A nanobody against a Dehalococcoidia antibiotic biosynthesis monooxygenase

A surface that mixes hydrocarbon with charged and polar groups sets a binder two tasks: to cover the nonpolar patches, and to replace the water it strips from the polar ones. This site on the antibiotic biosynthesis monooxygenase of a Dehalococcoidia bacterium posed both, across helices, strands and a loop. The binder was a nanobody of 119 residues. All structures and binding outcomes described here were predicted by computation, not measured.

Target sequence: MIVLIANLKVTEGKGNDVIEAFKEVVPKIRQDPGTVAYNILQAADDPDKITVYEKYENLEALQYHGQTEHFREFGRSTRDLFAGRAEITRYEEVV

Starting nanobody: EVQLQESGGGLVQAGGSLRLSCAASGRTFLISAMGWFRQAPGKEREFVAEILWVGGKTYYADSVKGRFTISRDNAKNTVYLQMNSLKPEDTAVYYCAAGYAAYGEYNYWGQGTQVTVSS

Backbone model:
Amino acid sequence: MIVLIANLKVTEGKGNDVIEAFKEVVPKIRQDPGTVAYNILQAADDPDKITVYEKYENLEALQYHGQTEHFREFGRSTRDLFAGRAEITRYEEVV
Amino acid sequence: EVQLQESGGGLVQAGGSLRLSCAASGRTFLISAMGWFRQAPGKEREFVAEILWVGGKTYYADSVKGRFTISRDNAKNTVYLQMNSLKPEDTAVYYCAAGYAAYGEYNYWGQGTQVTVSS
Repeated sequence: MIVLIANLKVTEGKGNDVIEAFKEVVPKIRQDPGTVAYNILQAADDPDKITVYEKYENLEALQYHGQTEHFREFGRSTRDLFAGRAEITRYEEVV
Repeated sequence: EVQLQESGGGLVQAGGSLRLSCAASGRTFLISAMGWFRQAPGKEREFVAEILWVGGKTYYADSVKGRFTISRDNAKNTVYLQMNSLKPEDTAVYYCAAGYAAYGEYNYWGQGTQVTVSS
């Protein structure tokens, strides 16, 4: 089990646009082989503060997710919604 | 973060061959694709080739199809660019790139390696 927490660097004022883009792609992401969970969190008091919770069976499933056509199309269509690289931390699920 | 180190550049006669290497280290779990870009003096950086990490599917710019081959060594987290039938217009700084596509596409870049093709 591989868990990622991704804190996104959203362009100021674009948080709701990011959420709308995720609503279109997340159903496809959840169908990717070995993807166990993919949840988008928006801070209650800051629409531009967005975090993604991701869980995969193994490293291959994580790498496959990143190369899918629907995820790459998401990346291209949302390029201007982000101000930089996400801050990503890898966890092992211990309980 | 991901660190990328290119090697294999140099001076070569037109029609010759070179093989570039790019070794990835650090947080390599962030890599879903790796590729090569190039930038000639006074021009914008342009896509050359890309390989997907799972399954190894490859993509090429039209200007290099049939002459360049991208490949990888999973055990070493390394990609290669075999460049055959080189032309003076292939002269550029070649950059290795790696990415986790959705959060910044090709976010990780090497320092570049010079390729010079003499006529």

Residues are numbered sequentially along each chain, not by an antibody scheme.

Trial 1. In the binder's CDR3 loop, alanine 102 was changed to glycine and tyrosine 103 to tryptophan. The alanine had rested on target Phe71, the tyrosine on Leu8 and Ala86. With these mutations, the prediction ran, the binder might well bind more avidly, and both were kept. Gly102 only grazed Phe71, while Trp103 lay against target Leu8, Phe22, Phe71, Phe74 and Phe82. The larger ring may have filled this nonpolar cluster better, with glycine making room, but neither mutation was tested alone.

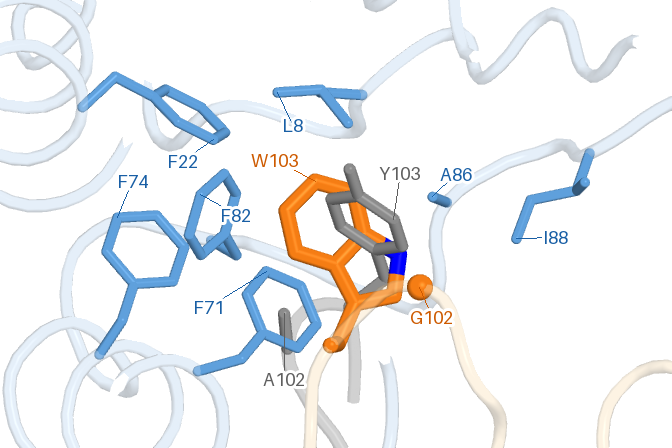
Tyrosine 103 to tryptophan and alanine 102 to glycine, with old side chains gray, new ones orange, and target residues, including Leu8, Phe22, Phe71, Phe74 and Phe82, blue. The close-ups each come from a single predicted structure, whose polar contacts are dashed; the text follows the consensus of the predictions, so the two can differ.

Trial 2. The mutation was alanine 101 to glycine, at a CDR3 position that had brushed target His65, Gly66 and Phe71. If it was introduced, binding was expected to improve, and it was carried forward. The backbones of Gly101 and Gly102 now hydrogen-bonded to those of target Gly66 and Phe71, respectively, and binder Tyr100 bonded to the backbone of target Leu62. Removing the methyl group probably let the loop settle closer to the helical surface.

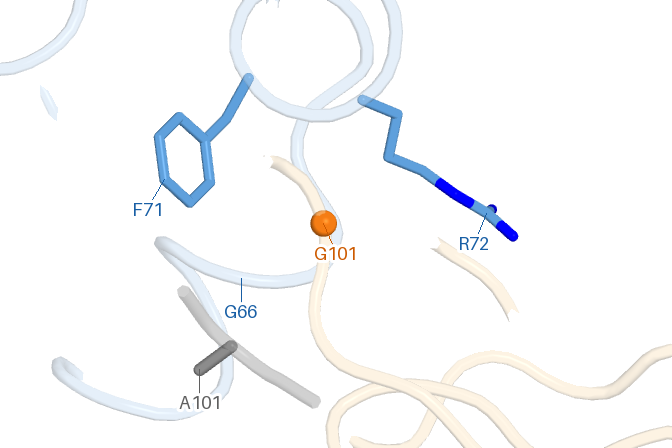
Alanine 101 to glycine near target Gly66, Phe71 and Arg72, with the old binder laid onto the new pose.

Trial 3. Binder glutamate 105, in CDR3, was changed to lysine. It had lain against target Arg72 and Arg76 and formed salt bridges with them. The computed verdict on binding: worsened, so glutamate stayed. Lys105 found no lasting partner, presumably because a positive side chain forfeited the ion pairs and was repelled by the arginines.

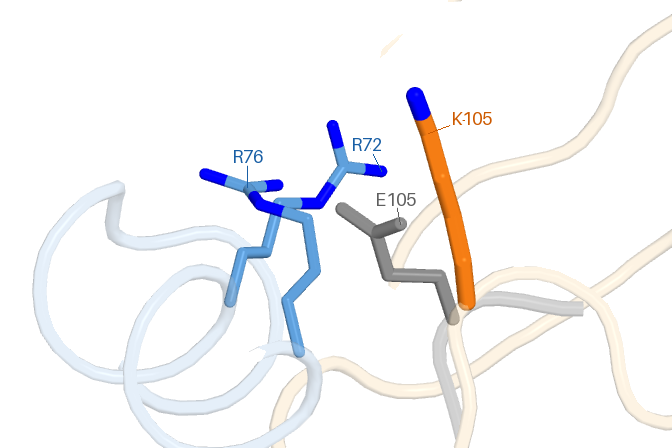
Glutamate 105 to lysine, with target Arg72 and Arg76.

Trial 4. Binder asparagine 107, whose backbone had hydrogen-bonded to target Arg85, was changed to aspartate. Predicted binding with this mutation held, and the design was left as it was. Asp107 kept the bond and also leaned on the arginine. A contact made through the backbone apparently gained little from a negative side chain.

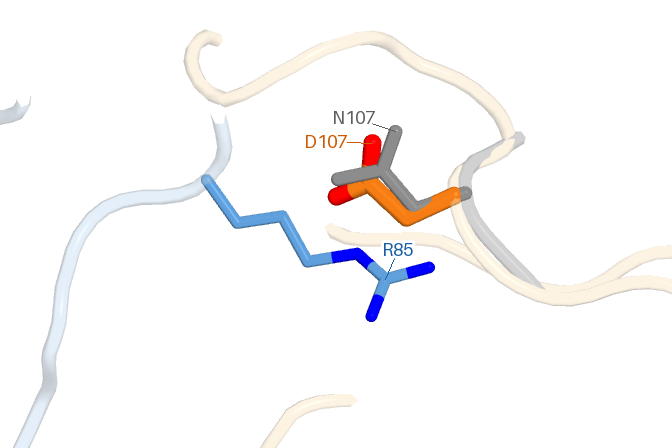
Asparagine 107 to aspartate, with target Arg85.

Trial 5. In CDR1, phenylalanine 29 was changed to leucine. Its ring had covered target Leu4 and Arg90, both in strands. In silico, the variant's affinity declined relative to the best design so far, and it was set aside. Leu29 made only glancing contacts, and the backbone of binder Ile31 lost its hydrogen bond to target Gln63. Hydrophobicity alone seemed insufficient without the ring's reach and flat face.

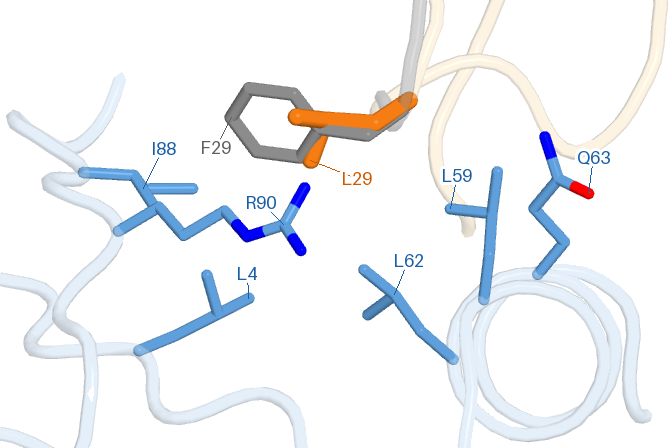
Phenylalanine 29 to leucine, with target Leu4, Leu59, Leu62, Gln63, Ile88 and Arg90.

Trial 6. Binder alanine 33, a CDR1 residue that had scarcely reached target Arg72, was changed to phenylalanine. With this mutation, the modelled binder might well bind more avidly, and it became the best design so far. Phe33 lay against target Gln67 and Arg72, whose planar end groups can suit an aromatic face. Binder Phe29 gained contact with target Leu62, and binder Trp53 with Gln63, while Tyr100 lost its contacts with target Leu62 and His65. The benefit may therefore have combined direct packing with a resettling of the loops.

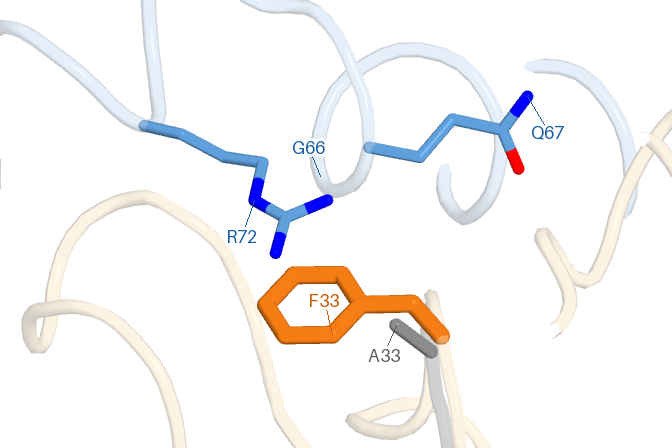
Alanine 33 to phenylalanine, with target Gly66, Gln67 and Arg72.

Trial 7. Binder asparagine 107, still bonded through its backbone to target Arg85, was changed to glutamine. If this mutation was introduced, binding was predicted to stay about the same, and it was not adopted. Gln107 traded the hydrogen bond for packing, while binder Tyr108 formed a hydrogen bond to Arg85, perhaps making up the difference.

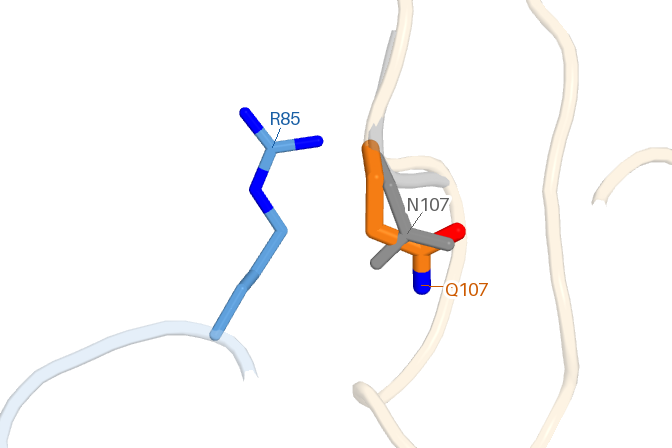
Asparagine 107 to glutamine, with target Arg85.

Trial 8. The binder mutations were phenylalanine 33 to valine and glycine 104 to lysine. The ring had spanned target Gln67 and Arg72, and the glycine had skimmed Gly75. The predicted verdict on binding: worsened, and neither was kept. Val33 reached only Arg72, Lys104 hardly met Gly75 and Arg79, and binder Glu105 lost its salt bridge to Arg72. Reduced packing, added positive charge near arginines, or both could have been responsible.

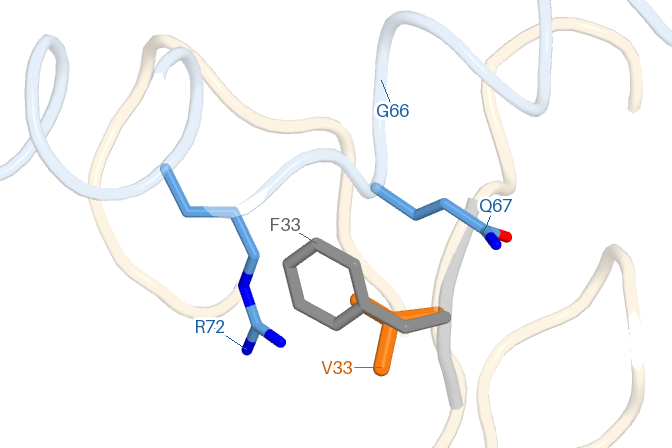
Phenylalanine 33 to valine, with target Gly66, Gln67 and Arg72.

Trial 9. In CDR2, glutamate 50 was changed to threonine. It had formed a salt bridge with target Arg72. Computed binding with this mutation worsened greatly, and glutamate was retained. Short and uncharged, Thr50 made no persistent contact with the target. The size of the loss suggested that Arg72, partly covered by the binder, needed a countercharge at this spot.

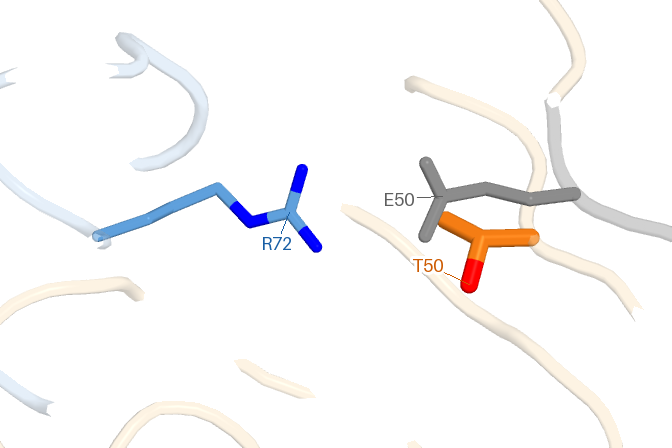
Glutamate 50 to threonine, with target Arg72.

Trial 10. Binder phenylalanine 29 was changed to alanine, and leucine 52 to aspartate. The former had touched target Leu4, Leu62 and Arg90, the latter Gln67. In silico, affinity fell below that of the best design so far, and the pair was dropped. Ala29 barely reached the target. Asp52 still met Gln67, but its neighbours Trp53 and Val54 lost packing against target Gln63 and Gln67. Loss of the ring was a plausible cause, as in trial 5, though the aspartate may have contributed.

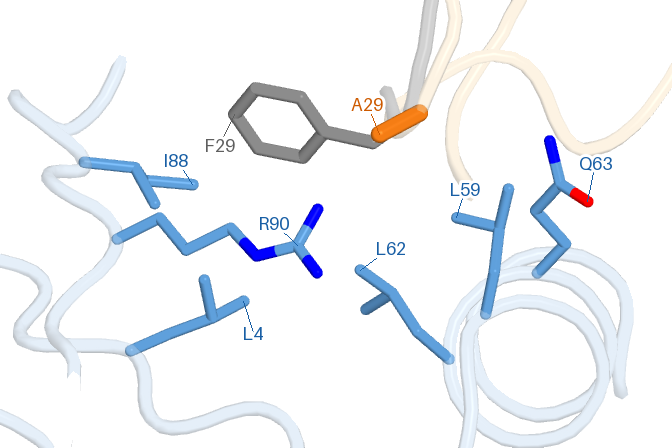
Phenylalanine 29 to alanine, with target Leu4, Leu59, Leu62, Gln63, Ile88 and Arg90.

Trial 11. In CDR3, glycine 104 was changed to serine and glutamate 105 to aspartate. The glycine had grazed target Gly75, and the glutamate had paired with Arg72 and Arg76. With these mutations, the binder might well bind just as before, according to the prediction, and they were not carried forward. Ser104 remained peripheral and Asp105 preserved the salt bridges, suggesting that charge mattered more than length.

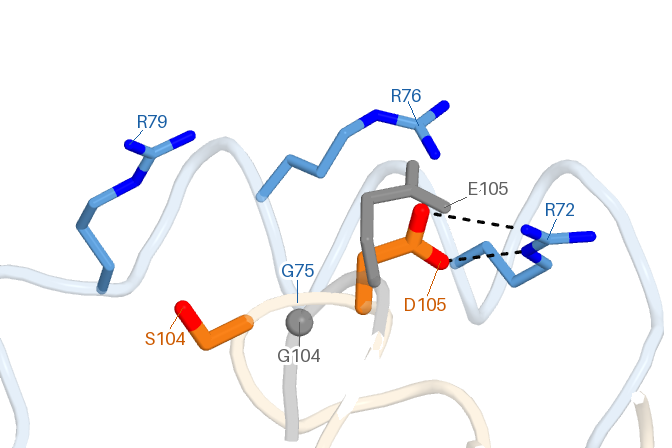
Glutamate 105 to aspartate and glycine 104 to serine, with target Arg72, Gly75, Arg76 and Arg79.

Trial 12. Binder glutamate 105 was changed to lysine, and tyrosine 108 to aspartate. The glutamate had bridged target Arg72 and Arg76, and the tyrosine had rested on Arg85. If both were introduced, binding was expected to stay about level, and the best design so far stood. Lys105 lost the salt bridges, but Asp108 formed one with Arg85. Since the lysine alone had been unfavorable, the new ion pair may have compensated, although the binder had also acquired Phe33 since trial 3.

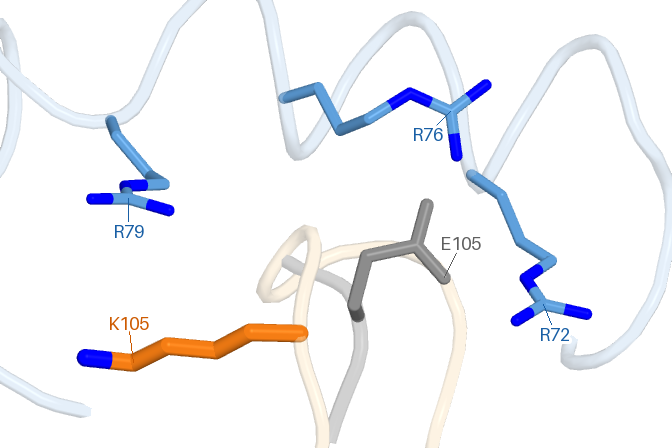
Glutamate 105 to lysine, with target Arg72, Arg76 and Arg79.

Trial 13. In CDR1, threonine 28, which had lightly touched target Gln63, was changed to leucine. The modelled verdict on binding: steady, and threonine remained. Leu28 hydrogen-bonded to Gln63 through its backbone, while binder Trp53 ceased to lean on that residue. The side chain at 28 probably contributed little.

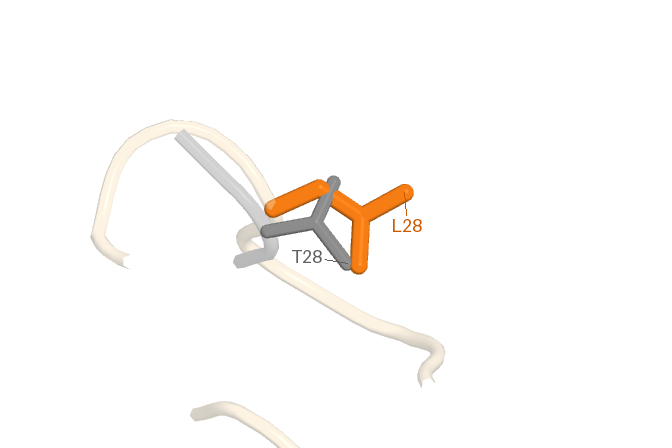
Threonine 28 to leucine, with no target residue close enough to be drawn.

Trial 14. The binder mutations were phenylalanine 33 to alanine and tryptophan 53 to leucine. Phe33 had covered target Gln67 and Arg72, while Trp53 had rested on Gln63 and bonded through its backbone to Gln67. Predicted binding with the pair worsened, so both rings stayed. The smaller replacements made only faint contacts. Undoing the gain of trial 6 could have explained the decline, leaving the tryptophan's share uncertain.

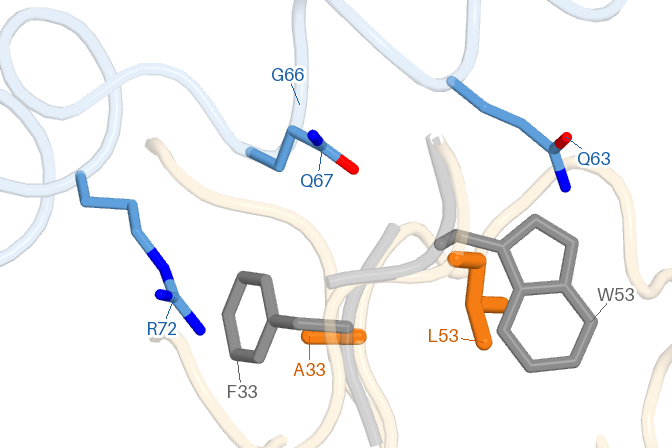
Tryptophan 53 to leucine and phenylalanine 33 to alanine, with target Gln63, Gly66, Gln67 and Arg72.

Trial 15. Binder phenylalanine 33 was changed to lysine, and valine 54 to glutamine. The ring had lain on target Gln67 and Arg72, and the valine had nestled among Glu60, Gln63, Tyr64 and Gln67. In silico, affinity declined steeply relative to the best design so far, and the variant was discarded. The complex could not be modelled reliably, so no contacts explained the result. A positive charge beside Arg72 and a longer, polar side chain in the valine's niche were both possible causes.

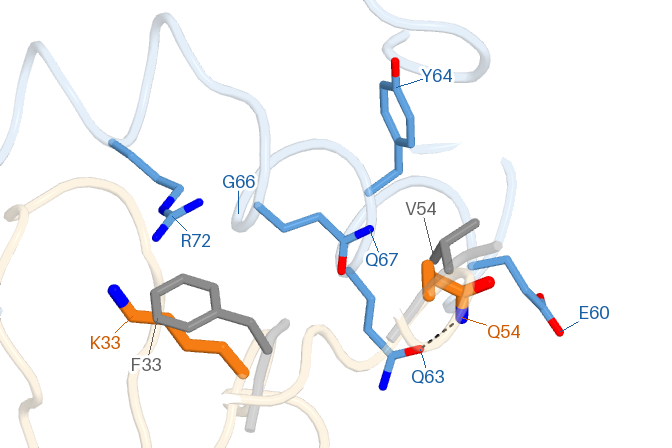
Valine 54 to glutamine and phenylalanine 33 to lysine, with target Glu60, Gln63, Tyr64, Gly66, Gln67 and Arg72.

Trial 16. Binder glycine 104, in marginal contact with target Gly75, was changed to serine. With this mutation, the modelled binder might well bind as it had before, and glycine was kept. Ser104 likewise only skimmed Gly75, so there appeared to be room for a small side chain but little for it to do.

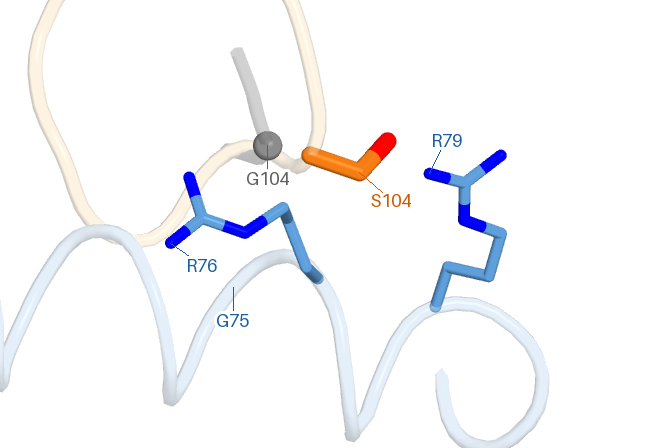
Glycine 104 to serine, with target Gly75, Arg76 and Arg79.

The best design overall emerged from trial 6, combining alanine 33 to phenylalanine, alanines 101 and 102 to glycine, and tyrosine 103 to tryptophan. It was predicted to bind far better than the starting nanobody, and its interface was modelled with confidence.

Final nanobody: EVQLQESGGGLVQAGGSLRLSCAASGRTFLISFMGWFRQAPGKEREFVAEILWVGGKTYYADSVKGRFTISRDNAKNTVYLQMNSLKPEDTAVYYCAAGYGGWGEYNYWGQGTQVTVSS

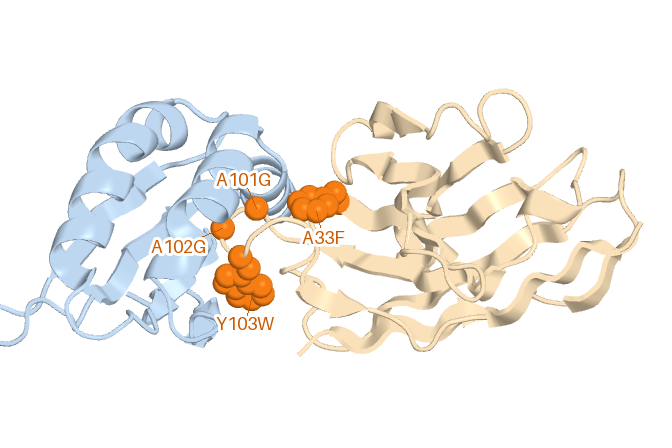
The whole final complex, with the target pale blue, the binder pale orange, and side chains that differ from the start as orange spheres.

The predictions favored a binder that met the target's arginines with acids: above all Glu50 opposite target Arg72, and glutamate or aspartate at 105 opposite Arg72 and Arg76. They also favored aromatic rings at binder position 29, over target Leu4, Leu62 and Arg90, and at 33, over Gln67 and Arg72. In CDR3 they preferred glycine at 101, whose backbone bonded to the target's, and Gly102 together with Trp103. The tryptophan's seat was less certain, since in the final model it lay on target Arg85 and Ile88 instead of the phenylalanine cluster. The binder's nonpolar Leu52, Trp53 and Val54 covered the helix around target Gln63 and Gln67, though none was varied alone, while binder positions 28 and 107 tolerated the substitutions tried and 104 accepted serine. The predictions counted against shrinking the rings at 29 or 33, removing the charge at 50, and placing lysine near the target's arginines without a compensating contact.